Reading an antibody interface with a Photobacterium aminopeptidase

The antibody Fv in this tutorial covers a largely helical surface of an aminopeptidase from Photobacterium. One helix near the end of the target chain presents aromatic rings, small side chains and a lysine, and neighboring segments add hydrophobic patches and an acidic loop residue.

Target sequence, possibly a single domain of the enzyme: MTAASETHFGVRELDNEQGCLHLQTPDFDYDSFADVAQALVTVLGASVVEKEANADLHIWLIDFEGCRMMLKGEHYSAAMWLELLSRDDSDTLAFLASWLNKLTQ

Starting design: VH: QVQLVQSGAEVKKPGASVKVSCKGSGYFSLSDYFHWVRQAPGQRLEWIGEIFLAILQIKYNQKFKGRVTLTVDISASTAYMELSSLRSEDTAVYYCARSTPRVPLDIWGQGTLVTVSS VL: DVVMTQSPLSLPVTPGEPASISCRSSQSLLDQYGYQYLNWYLQKPGQSPQLLIYGASNRASGVPDRFSGSGSGTDFTLKISRVEAEDVGVYYCMQYFQVPPTFGQGTKVEIK

Folding the sequences together gives this model.
Amino acid sequence: MTAASETHFGVRELDNEQGCLHLQTPDFDYDSFADVAQALVTVLGASVVEKEANADLHIWLIDFEGCRMMLKGEHYSAAMWLELLSRDDSDTLAFLASWLNKLTQ
Amino acid sequence: QVQLVQSGAEVKKPGASVKVSCKGSGYFSLSDYFHWVRQAPGQRLEWIGEIFLAILQIKYNQKFKGRVTLTVDISASTAYMELSSLRSEDTAVYYCARSTPRVPLDIWGQGTLVTVSS
Amino acid sequence: DVVMTQSPLSLPVTPGEPASISCRSSQSLLDQYGYQYLNWYLQKPGQSPQLLIYGASNRASGVPDRFSGSGSGTDFTLKISRVEAEDVGVYYCMQYFQVPPTFGQGTKVEIK
Repeated sequence: MTAASETHFGVRELDNEQGCLHLQTPDFDYDSFADVAQALVTVLGASVVEKEANADLHIWLIDFEGCRMMLKGEHYSAAMWLELLSRDDSDTLAFLASWLNKLTQ
Repeated sequence: QVQLVQSGAEVKKPGASVKVSCKGSGYFSLSDYFHWVRQAPGQRLEWIGEIFLAILQIKYNQKFKGRVTLTVDISASTAYMELSSLRSEDTAVYYCARSTPRVPLDIWGQGTLVTVSS
Repeated sequence: DVVMTQSPLSLPVTPGEPASISCRSSQSLLDQYGYQYLNWYLQKPGQSPQLLIYGASNRASGVPDRFSGSGSGTDFTLKISRVEAEDVGVYYCMQYFQVPPTFGQGTKVEIK
């Protein structure tokens, strides 16, 4: 069985100063964000702690190997990114960038 | 913490196949990678291949491509490696190992001795 | 394939004293985000390998703090600040930057 190579995640930009990892993802809208976000969470082996949405954003609090961070999506631009809760976790974000980059190879 | 328990030692003739199993004591996560690594007597460790469960991606060491098949039965928490067309130089201890995304090859099975002799 | 070269290959030690093992790769293991794809393993006599250090410098869970890893690019070092009798065995470095992941020759540490 061929892996779902057409559904893949990558790194758009790691912004260490803002504590954000901007992602390359499949397109999504307000309603389909959850499907794309859940696919990402599954690939990472992360868990979803809380889900929130408002008119502009989806915000999921996720736990990756003990590190909590926000997974955010802005549906008008189809932008998705991971955002640190604590600057103490900047090494985890850099690791995730490295890992996602290798996963797409 | 998961533990990996492998099937028992095997003695095979050249040209035969062997299938080694690796059963987890706990639940496999879709984010896990399962690897196979071997160690011939007096030789360094040699990676055979891996399977990433989340997307069913398999990578093989090119040295073994065509002779090795990696599979996993998630419901049985068991990974398998089948090596065909065995040769005497395939005599080794074969290990399975697990990686999480962040921690590669962090848990190893006890090893399975495969002896290939006529 | 990336070639991993360890030195020394044999390291007799006195308990309580420090030990140091070197590992050199044939190409850089550093990626664009600063991650270094280098692990250290210990294979105690009659046992399977156990992970000590991942990502060049991160101790695996349950590994005593007398073990530390350092290095950059192509040159890496594992240090044991005070060797204990239980530390005997063969130590391996492994790169996982390129497929296939490859191991060093091993460094046999034993009590003299």

The structures are computed, and every outcome reflects a prediction about the interface rather than a measurement of binding. Numbering runs sequentially along each chain, without an antibody numbering scheme. Binder residues are marked heavy-chain or light-chain, and all others belong to the target. Each candidate is built on and compared with the current lead, initially the starting design.

1. What happens when heavy-chain R102Q is combined with light-chain Y35R? Result: Predicted binding is reduced. The original arginine in CDR-H3 lies against target F64, E65, T92 and F95, with hydrogen bonds to E65 and T92. The shorter glutamine retains only a bond to E65 and contact with F95. In CDR-L1, the new arginine meets F95 and S98 as the tyrosine does. The smaller CDR-H3 footprint may explain the loss, but either substitution could contribute.

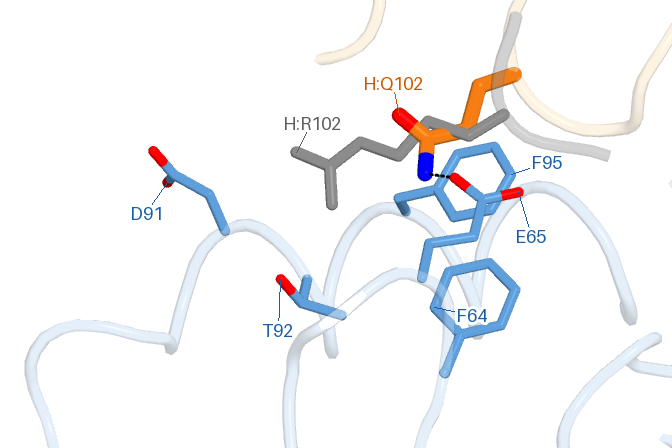
Heavy-chain R102Q is shown with the old side chain in gray, the new one in orange, and target residues including E65, T92 and F95 in blue. These views use one predicted model apiece and draw its polar contacts as dashes; the text goes by what most predictions agree on, which may be fewer bonds.

2. How does the complex respond to heavy-chain R102E with light-chain Y37I? Result: The pair is predicted to be neutral, so the starting design remains the current lead. Glutamate touches target F64, E65 and F95, but lacks the arginine's hydrogen bonds and puts a negative charge near E65. Isoleucine preserves the contact with K102. New bonds from heavy-chain Q57 and heavy-chain K59 to the target backbone at L103 and K102 may offset the repulsion.

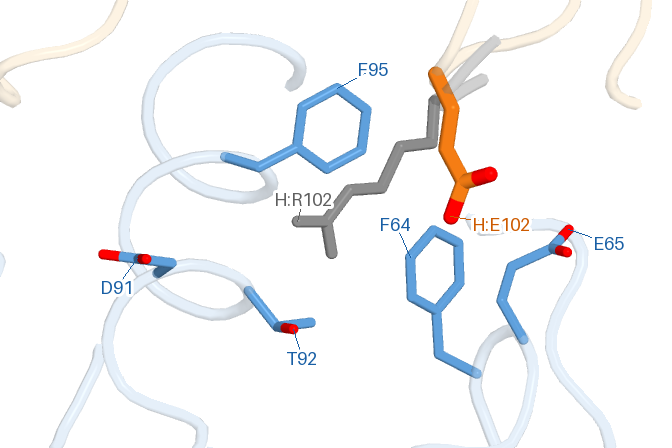
Heavy-chain R102E is shown beside target F64, E65, T92 and F95.

3. What follows from heavy-chain I55L and light-chain F97L? Result: Together they are expected to help, and both enter the current lead. In CDR-H2, isoleucine only grazes target A4 and L103, whereas leucine rests against E6 and T7. Its different branching may fit this surface better. The CDR-L3 substitution preserves a backbone hydrogen bond to K102. The visible change is thus on the heavy chain, although neither substitution is tested alone.

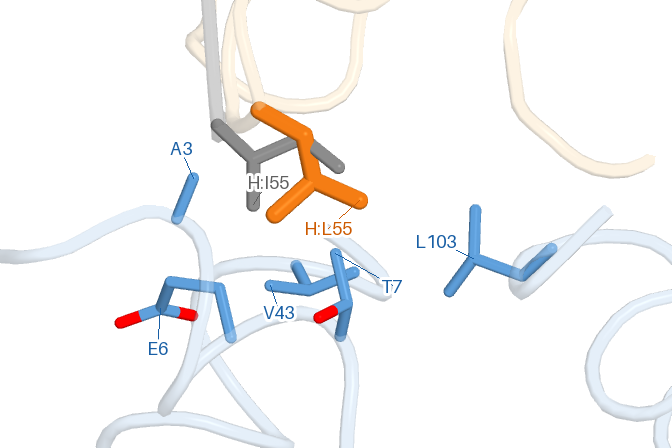
Heavy-chain I55L is shown with target E6, T7, V43 and L103.

4. What is the effect of light-chain Y35I with light-chain Y96D? Result: Predicted binding is improved, and both substitutions are carried forward. In the lead being modified, light-chain Y35 contacts target F95 alone, while isoleucine reaches A94, F95 and S98. A compact hydrophobic group may sit more snugly against this helix. In CDR-L3, a glancing contact with K102 becomes a backbone hydrogen bond, and aspartate brings a complementary charge near that lysine. Either change may outweigh the lost contact between heavy-chain R102 and target F64.

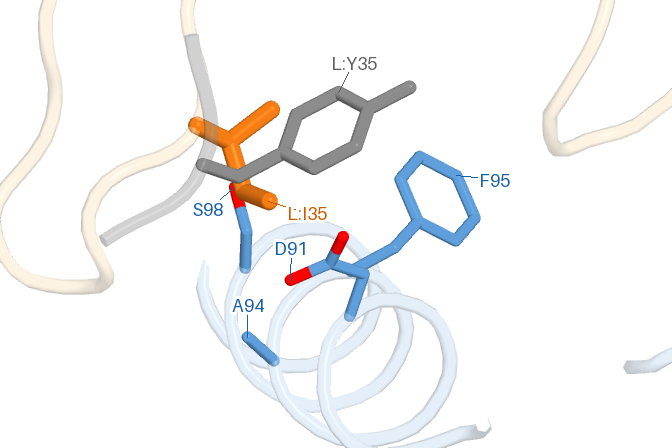
Light-chain Y35I is shown against target A94, F95 and S98.

5. How do light-chain Y33F and light-chain I35N fare together? Result: They are predicted to destabilize the complex. Phenylalanine keeps the tyrosine's contacts with target V11, L14, A97, S98 and N101. Asparagine gives up packing against A94 and F95 for hydrogen bonds to the A94 backbone and S98, while light-chain Y37 loses its own bond to S98. Since polar groups must shed water to bond at an interface, the new bonds may not repay the lost packing. The missing tyrosine hydroxyl could also matter.

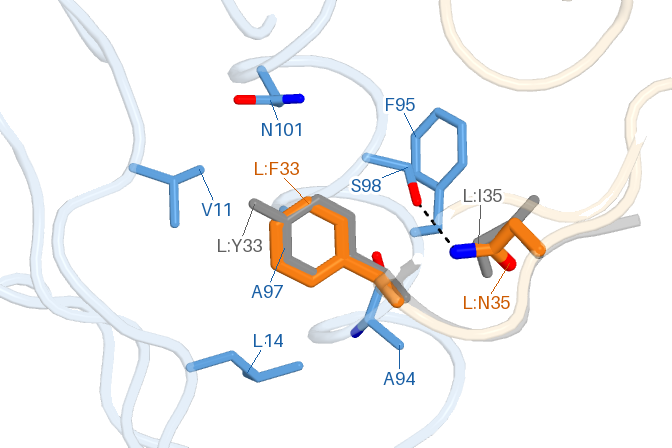
Light-chain Y33F and light-chain I35N are shown with target V11, L14, A94, F95 and S98.

6. Does heavy-chain S31A make a difference? Result: Predicted binding is essentially unchanged. Serine and alanine at this CDR-H1 position both lie at the fringe of the target segment from T42 to G45. The serine hydroxyl appears to contribute little in the current lead.

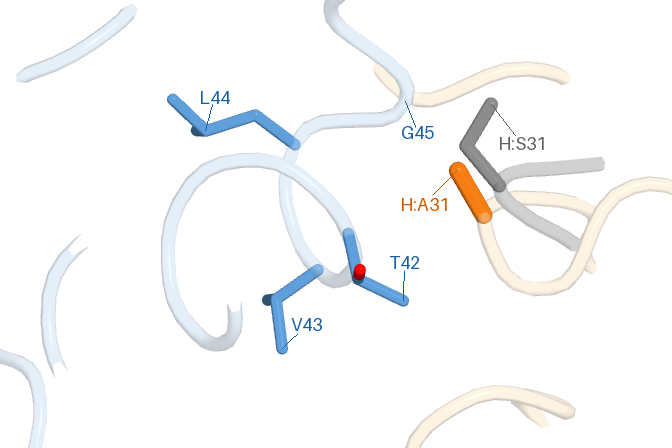
Heavy-chain S31A is shown near target T42, V43, L44 and G45.

7. What about heavy-chain A54G with light-chain L97R? Result: This candidate is predicted to be neutral. Glycine, like alanine, only brushes target V43. The light-chain leucine has little contact with K102 in the current lead, and arginine has no more. Elsewhere, packing against T92 and A94 is lost without an evident net cost.

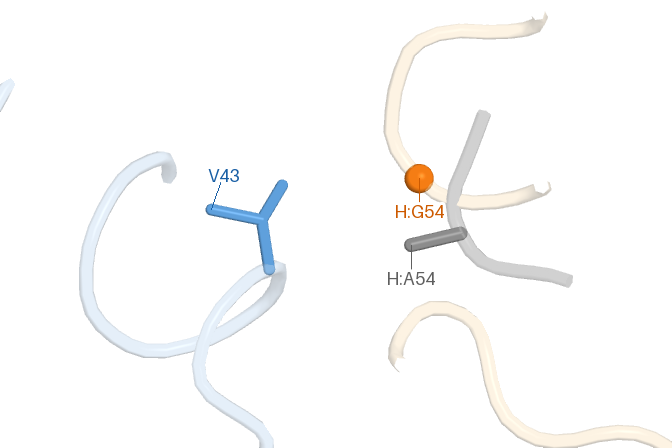
Heavy-chain A54G is shown next to target V43.

8. What happens when light-chain L97R is paired with light-chain Y33H? Result: The combination is expected to hurt. Histidine keeps target L14, A97 and S98 and adds A94, but no longer reaches V11 or N101. The arginine stays peripheral. Hydrogen bonds from heavy-chain R102 to T92 and from light-chain Y37 to S98 also disappear. Because the same arginine occurs in neutral candidate 7, the smaller, more polar ring is the likelier cause.

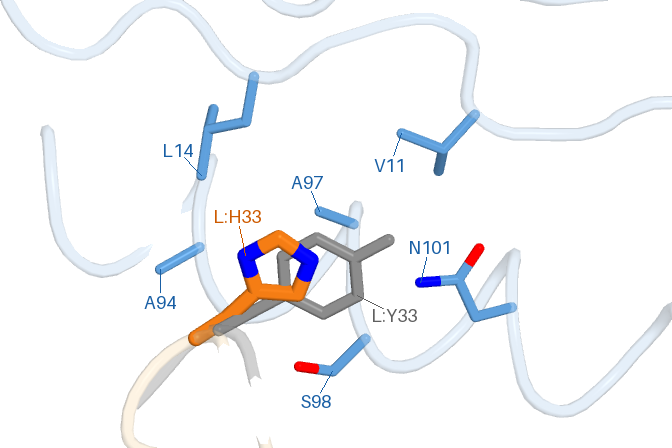
Light-chain Y33H is shown among target V11, L14, A94, A97, S98 and N101.

9. How does light-chain P101Y affect the interface? Result: It is predicted to be neutral and is not retained. The CDR-L3 proline has no consistent target contact, whereas tyrosine lies against K102 and hydrogen-bonds to it. Meanwhile, heavy-chain R102 shifts its packing from T92 to E65. The contacts do not explain why the added bond brings no gain.

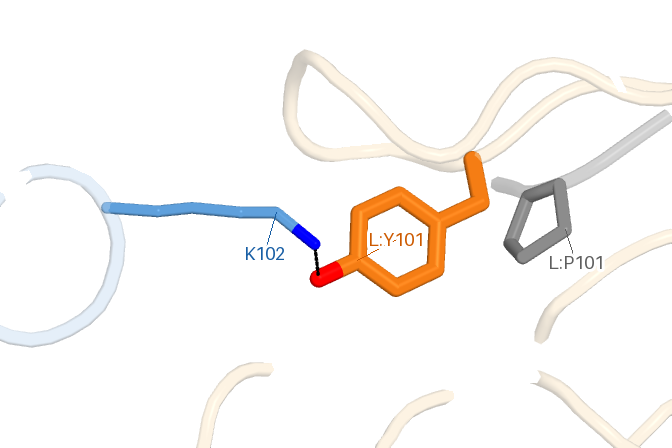
Light-chain P101Y is shown beside target K102.

10. What does light-chain Y33R do? Result: It is predicted to be strongly deleterious. Tyrosine spans target V11 and L14 on the strand side of the site and A97, S98 and N101 on the helix. Arginine keeps only A97 and S98, and both light-chain I35 and light-chain Y37 lose interactions with S98. This single substitution isolates the position's importance, and suggests that a flexible, charged chain cannot replace a broad ring over this partly hydrophobic patch.

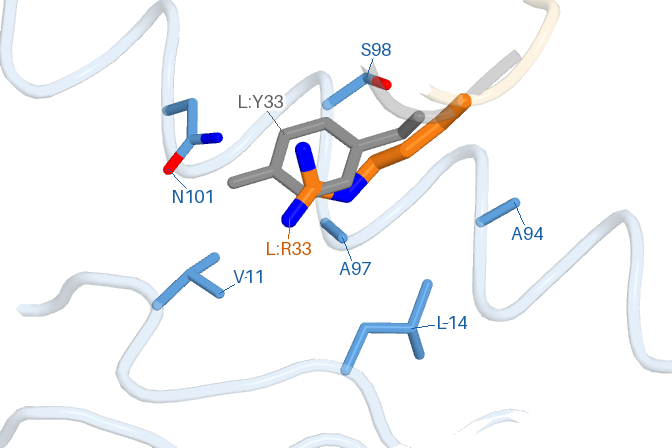
Light-chain Y33R is shown with target V11, L14, A97, S98 and N101.

11. How does a candidate with light-chain D31K and light-chain Y33L compare? Result: Predicted binding is greatly reduced. In the current lead, the aspartate hydrogen-bonds to target S98 and the tyrosine covers the adjoining patch. The candidate cannot be placed reliably on the target, so its contacts are unknown. Reversing the charge and removing the ring are both plausible causes.

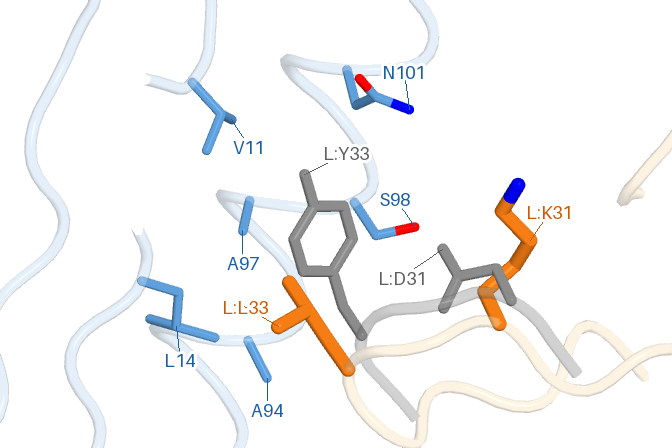
Light-chain Y33L and light-chain D31K are laid onto the earlier design's pose, beside target V11, L14, S98 and N101.

12. What comes of heavy-chain A54H with heavy-chain R102H? Result: The pair is predicted to be deleterious. The CDR-H2 histidine gains contact with target T42. The CDR-H3 histidine bonds to E65 and touches F95, but loses the arginine's interactions with T92. That loss is an incomplete explanation, since neutral candidate 2 also lacks them, and the added bulk in CDR-H2 may contribute.

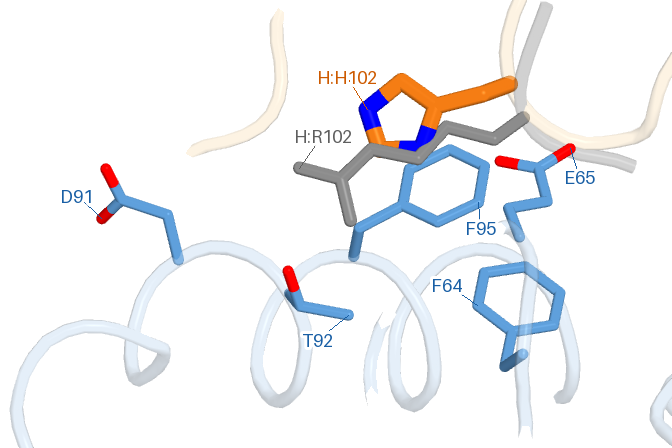
Heavy-chain R102H is shown near target E65, T92 and F95.

13. Where do heavy-chain T100D and light-chain Y37H leave the design? Result: Predicted binding is about the same. The threonine only skims target E65, and aspartate finds no steady partner. Histidine reproduces the tyrosine's bond to S98 and contact with K102. Elsewhere, light-chain D96 gains a salt bridge to K102 and the heavy chain gains bonds to the target backbone, while interactions with T92 are lost. The rearrangement yields no clear advantage.

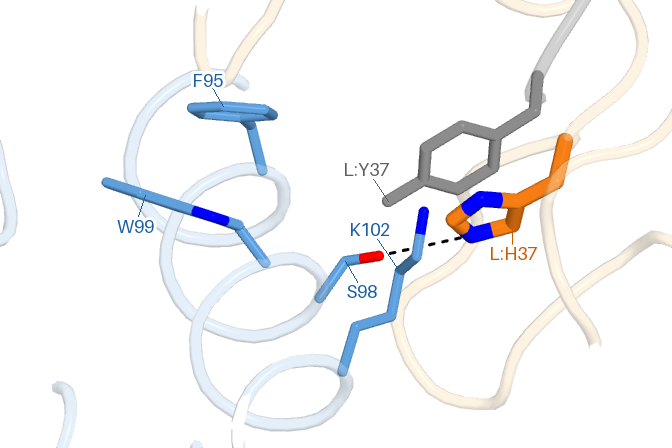
Light-chain Y37H is shown with target F95, S98, W99 and K102.

14. How is heavy-chain S31Y received? Result: The substitution is expected to hurt. Tyrosine presses against target T42 and G45, where serine makes only marginal contact. The added packing does not itself explain the decline. Since alanine is tolerated, a reasonable inference is that this position suits small side chains.

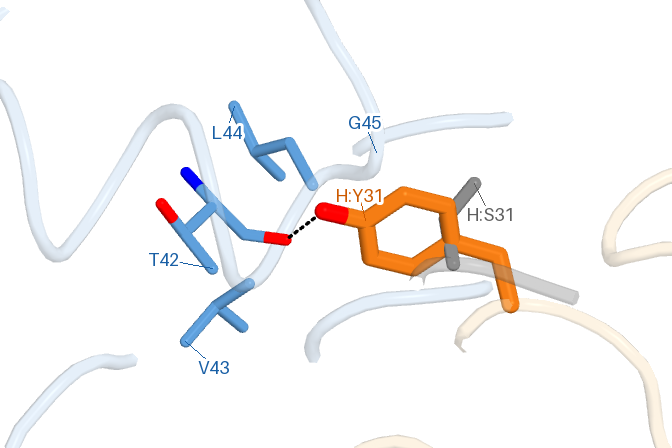
Heavy-chain S31Y is shown beside target T42, V43, L44 and G45.

15. What changes with heavy-chain P101Q and light-chain L97F? Result: The predicted effect is neutral, and the current lead is still candidate 4. Proline contacts target F64, F95 and W99. Glutamine keeps F95 and W99 and adds a hydrogen bond to the L44 backbone, perhaps balancing the losses at F64 and, elsewhere, T92 and A94. The light-chain phenylalanine remains at the edge of the site, near K102 and Q105.

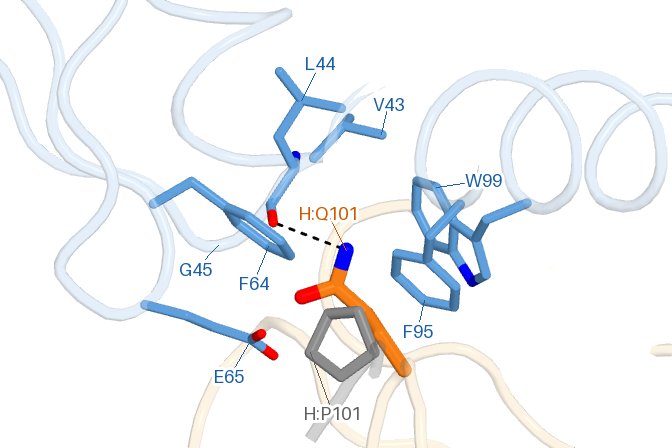
Heavy-chain P101Q is shown among target L44, F64, F95 and W99.

16. What is the outcome of light-chain Q32E with light-chain I35N? Result: Predicted binding is reduced. Glutamine and glutamate both make scant contact with target N101. Asparagine again replaces packing against A94 and F95 with polar bonds, and light-chain Y37 again loses its bond to S98. The parallel with candidate 5 points toward asparagine as the liability, although it is never tested alone.

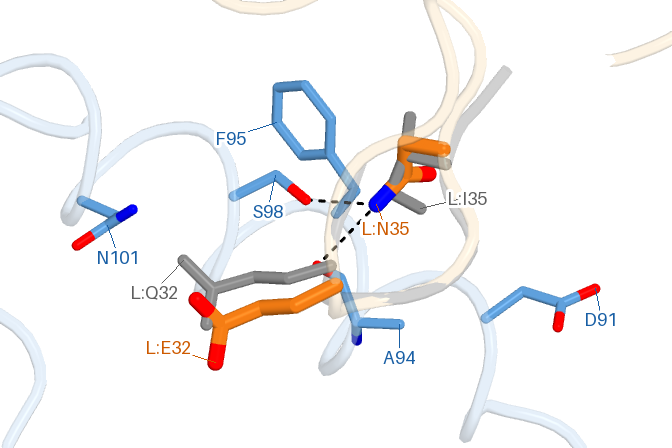
Light-chain I35N and light-chain Q32E are shown with target A94, F95, S98 and N101.

17. What does heavy-chain Y33T do? Result: It is predicted to stabilize the complex substantially, and this candidate becomes the current lead. The CDR-H1 tyrosine hydrogen-bonds to target W99, which threonine hardly reaches. The gains appear elsewhere: heavy-chain S31 bonds to the T42 backbone, heavy-chain Q57 bonds to the L103 backbone, and heavy-chain R102 settles against E65 while leaving T92. Light-chain I35 loses contact with A94. Removing the bulky ring may let the surrounding loops seat better, at the price of a direct bond.

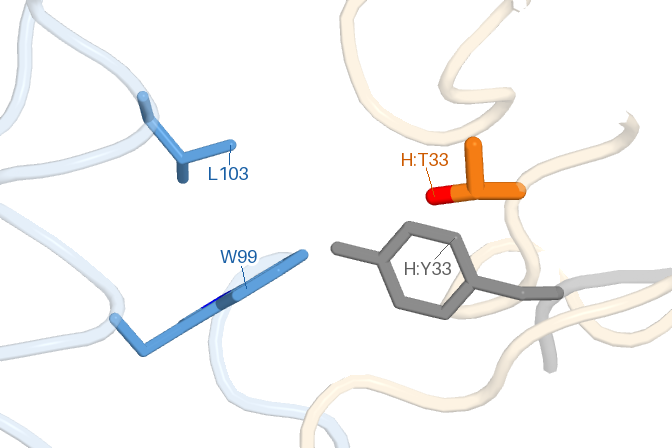
Heavy-chain Y33T is shown near target W99 and L103.

Candidate 17 is the best design overall, with a confidently modelled interface and predicted binding far better than that of the starting design. It carries heavy-chain Y33T and I55L together with light-chain Y35I, Y96D and F97L.

Final design: VH: QVQLVQSGAEVKKPGASVKVSCKGSGYFSLSDTFHWVRQAPGQRLEWIGEIFLALLQIKYNQKFKGRVTLTVDISASTAYMELSSLRSEDTAVYYCARSTPRVPLDIWGQGTLVTVSS VL: DVVMTQSPLSLPVTPGEPASISCRSSQSLLDQYGIQYLNWYLQKPGQSPQLLIYGASNRASGVPDRFSGSGSGTDFTLKISRVEAEDVGVYYCMQDLQVPPTFGQGTKVEIK

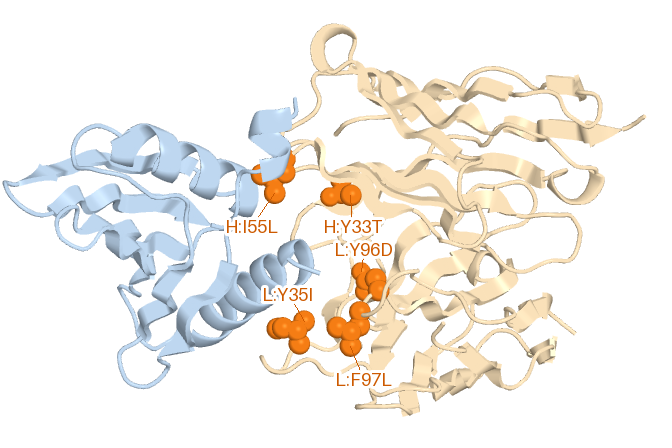
The final complex is shown with the target in pale blue, the binder in pale orange, and side chains that differ from the start as orange spheres.

On the light chain, the predictions favor a close fit along the target helix from F95 to K102. Light-chain position 33 suits a broad aromatic ring, with tyrosine linking target L14 to A97, S98 and N101. Light-chain position 35 appears to suit a compact hydrophobic residue against F95. Light-chain D31 and light-chain Y37 supply hydrogen bonds to S98, and the acidic light-chain D96 pairs with K102.

On the heavy chain, the favored design has the small threonine at position 33 and a small residue at position 31. Heavy-chain F52, L55 and P101 provide nonpolar cover for target T7, V43, F95, W99 and L103, while the polar heavy-chain S31, Q57 and K59 bond to the target backbone. Heavy-chain R102 touches F95 and forms a salt bridge with E65, although a neutral candidate with glutamate there suggests that the positive charge is not essential.

The predictions argue most clearly against arginine at light-chain position 33 and tyrosine at heavy-chain positions 31 and 33. Paired substitutions also cast doubt on histidine or leucine at light-chain position 33, lysine at light-chain position 31 and asparagine at light-chain position 35. On this surface, they favor side chains of fitting size that preserve hydrophobic packing, and an extra hydrogen bond alone is no assurance of better predicted binding.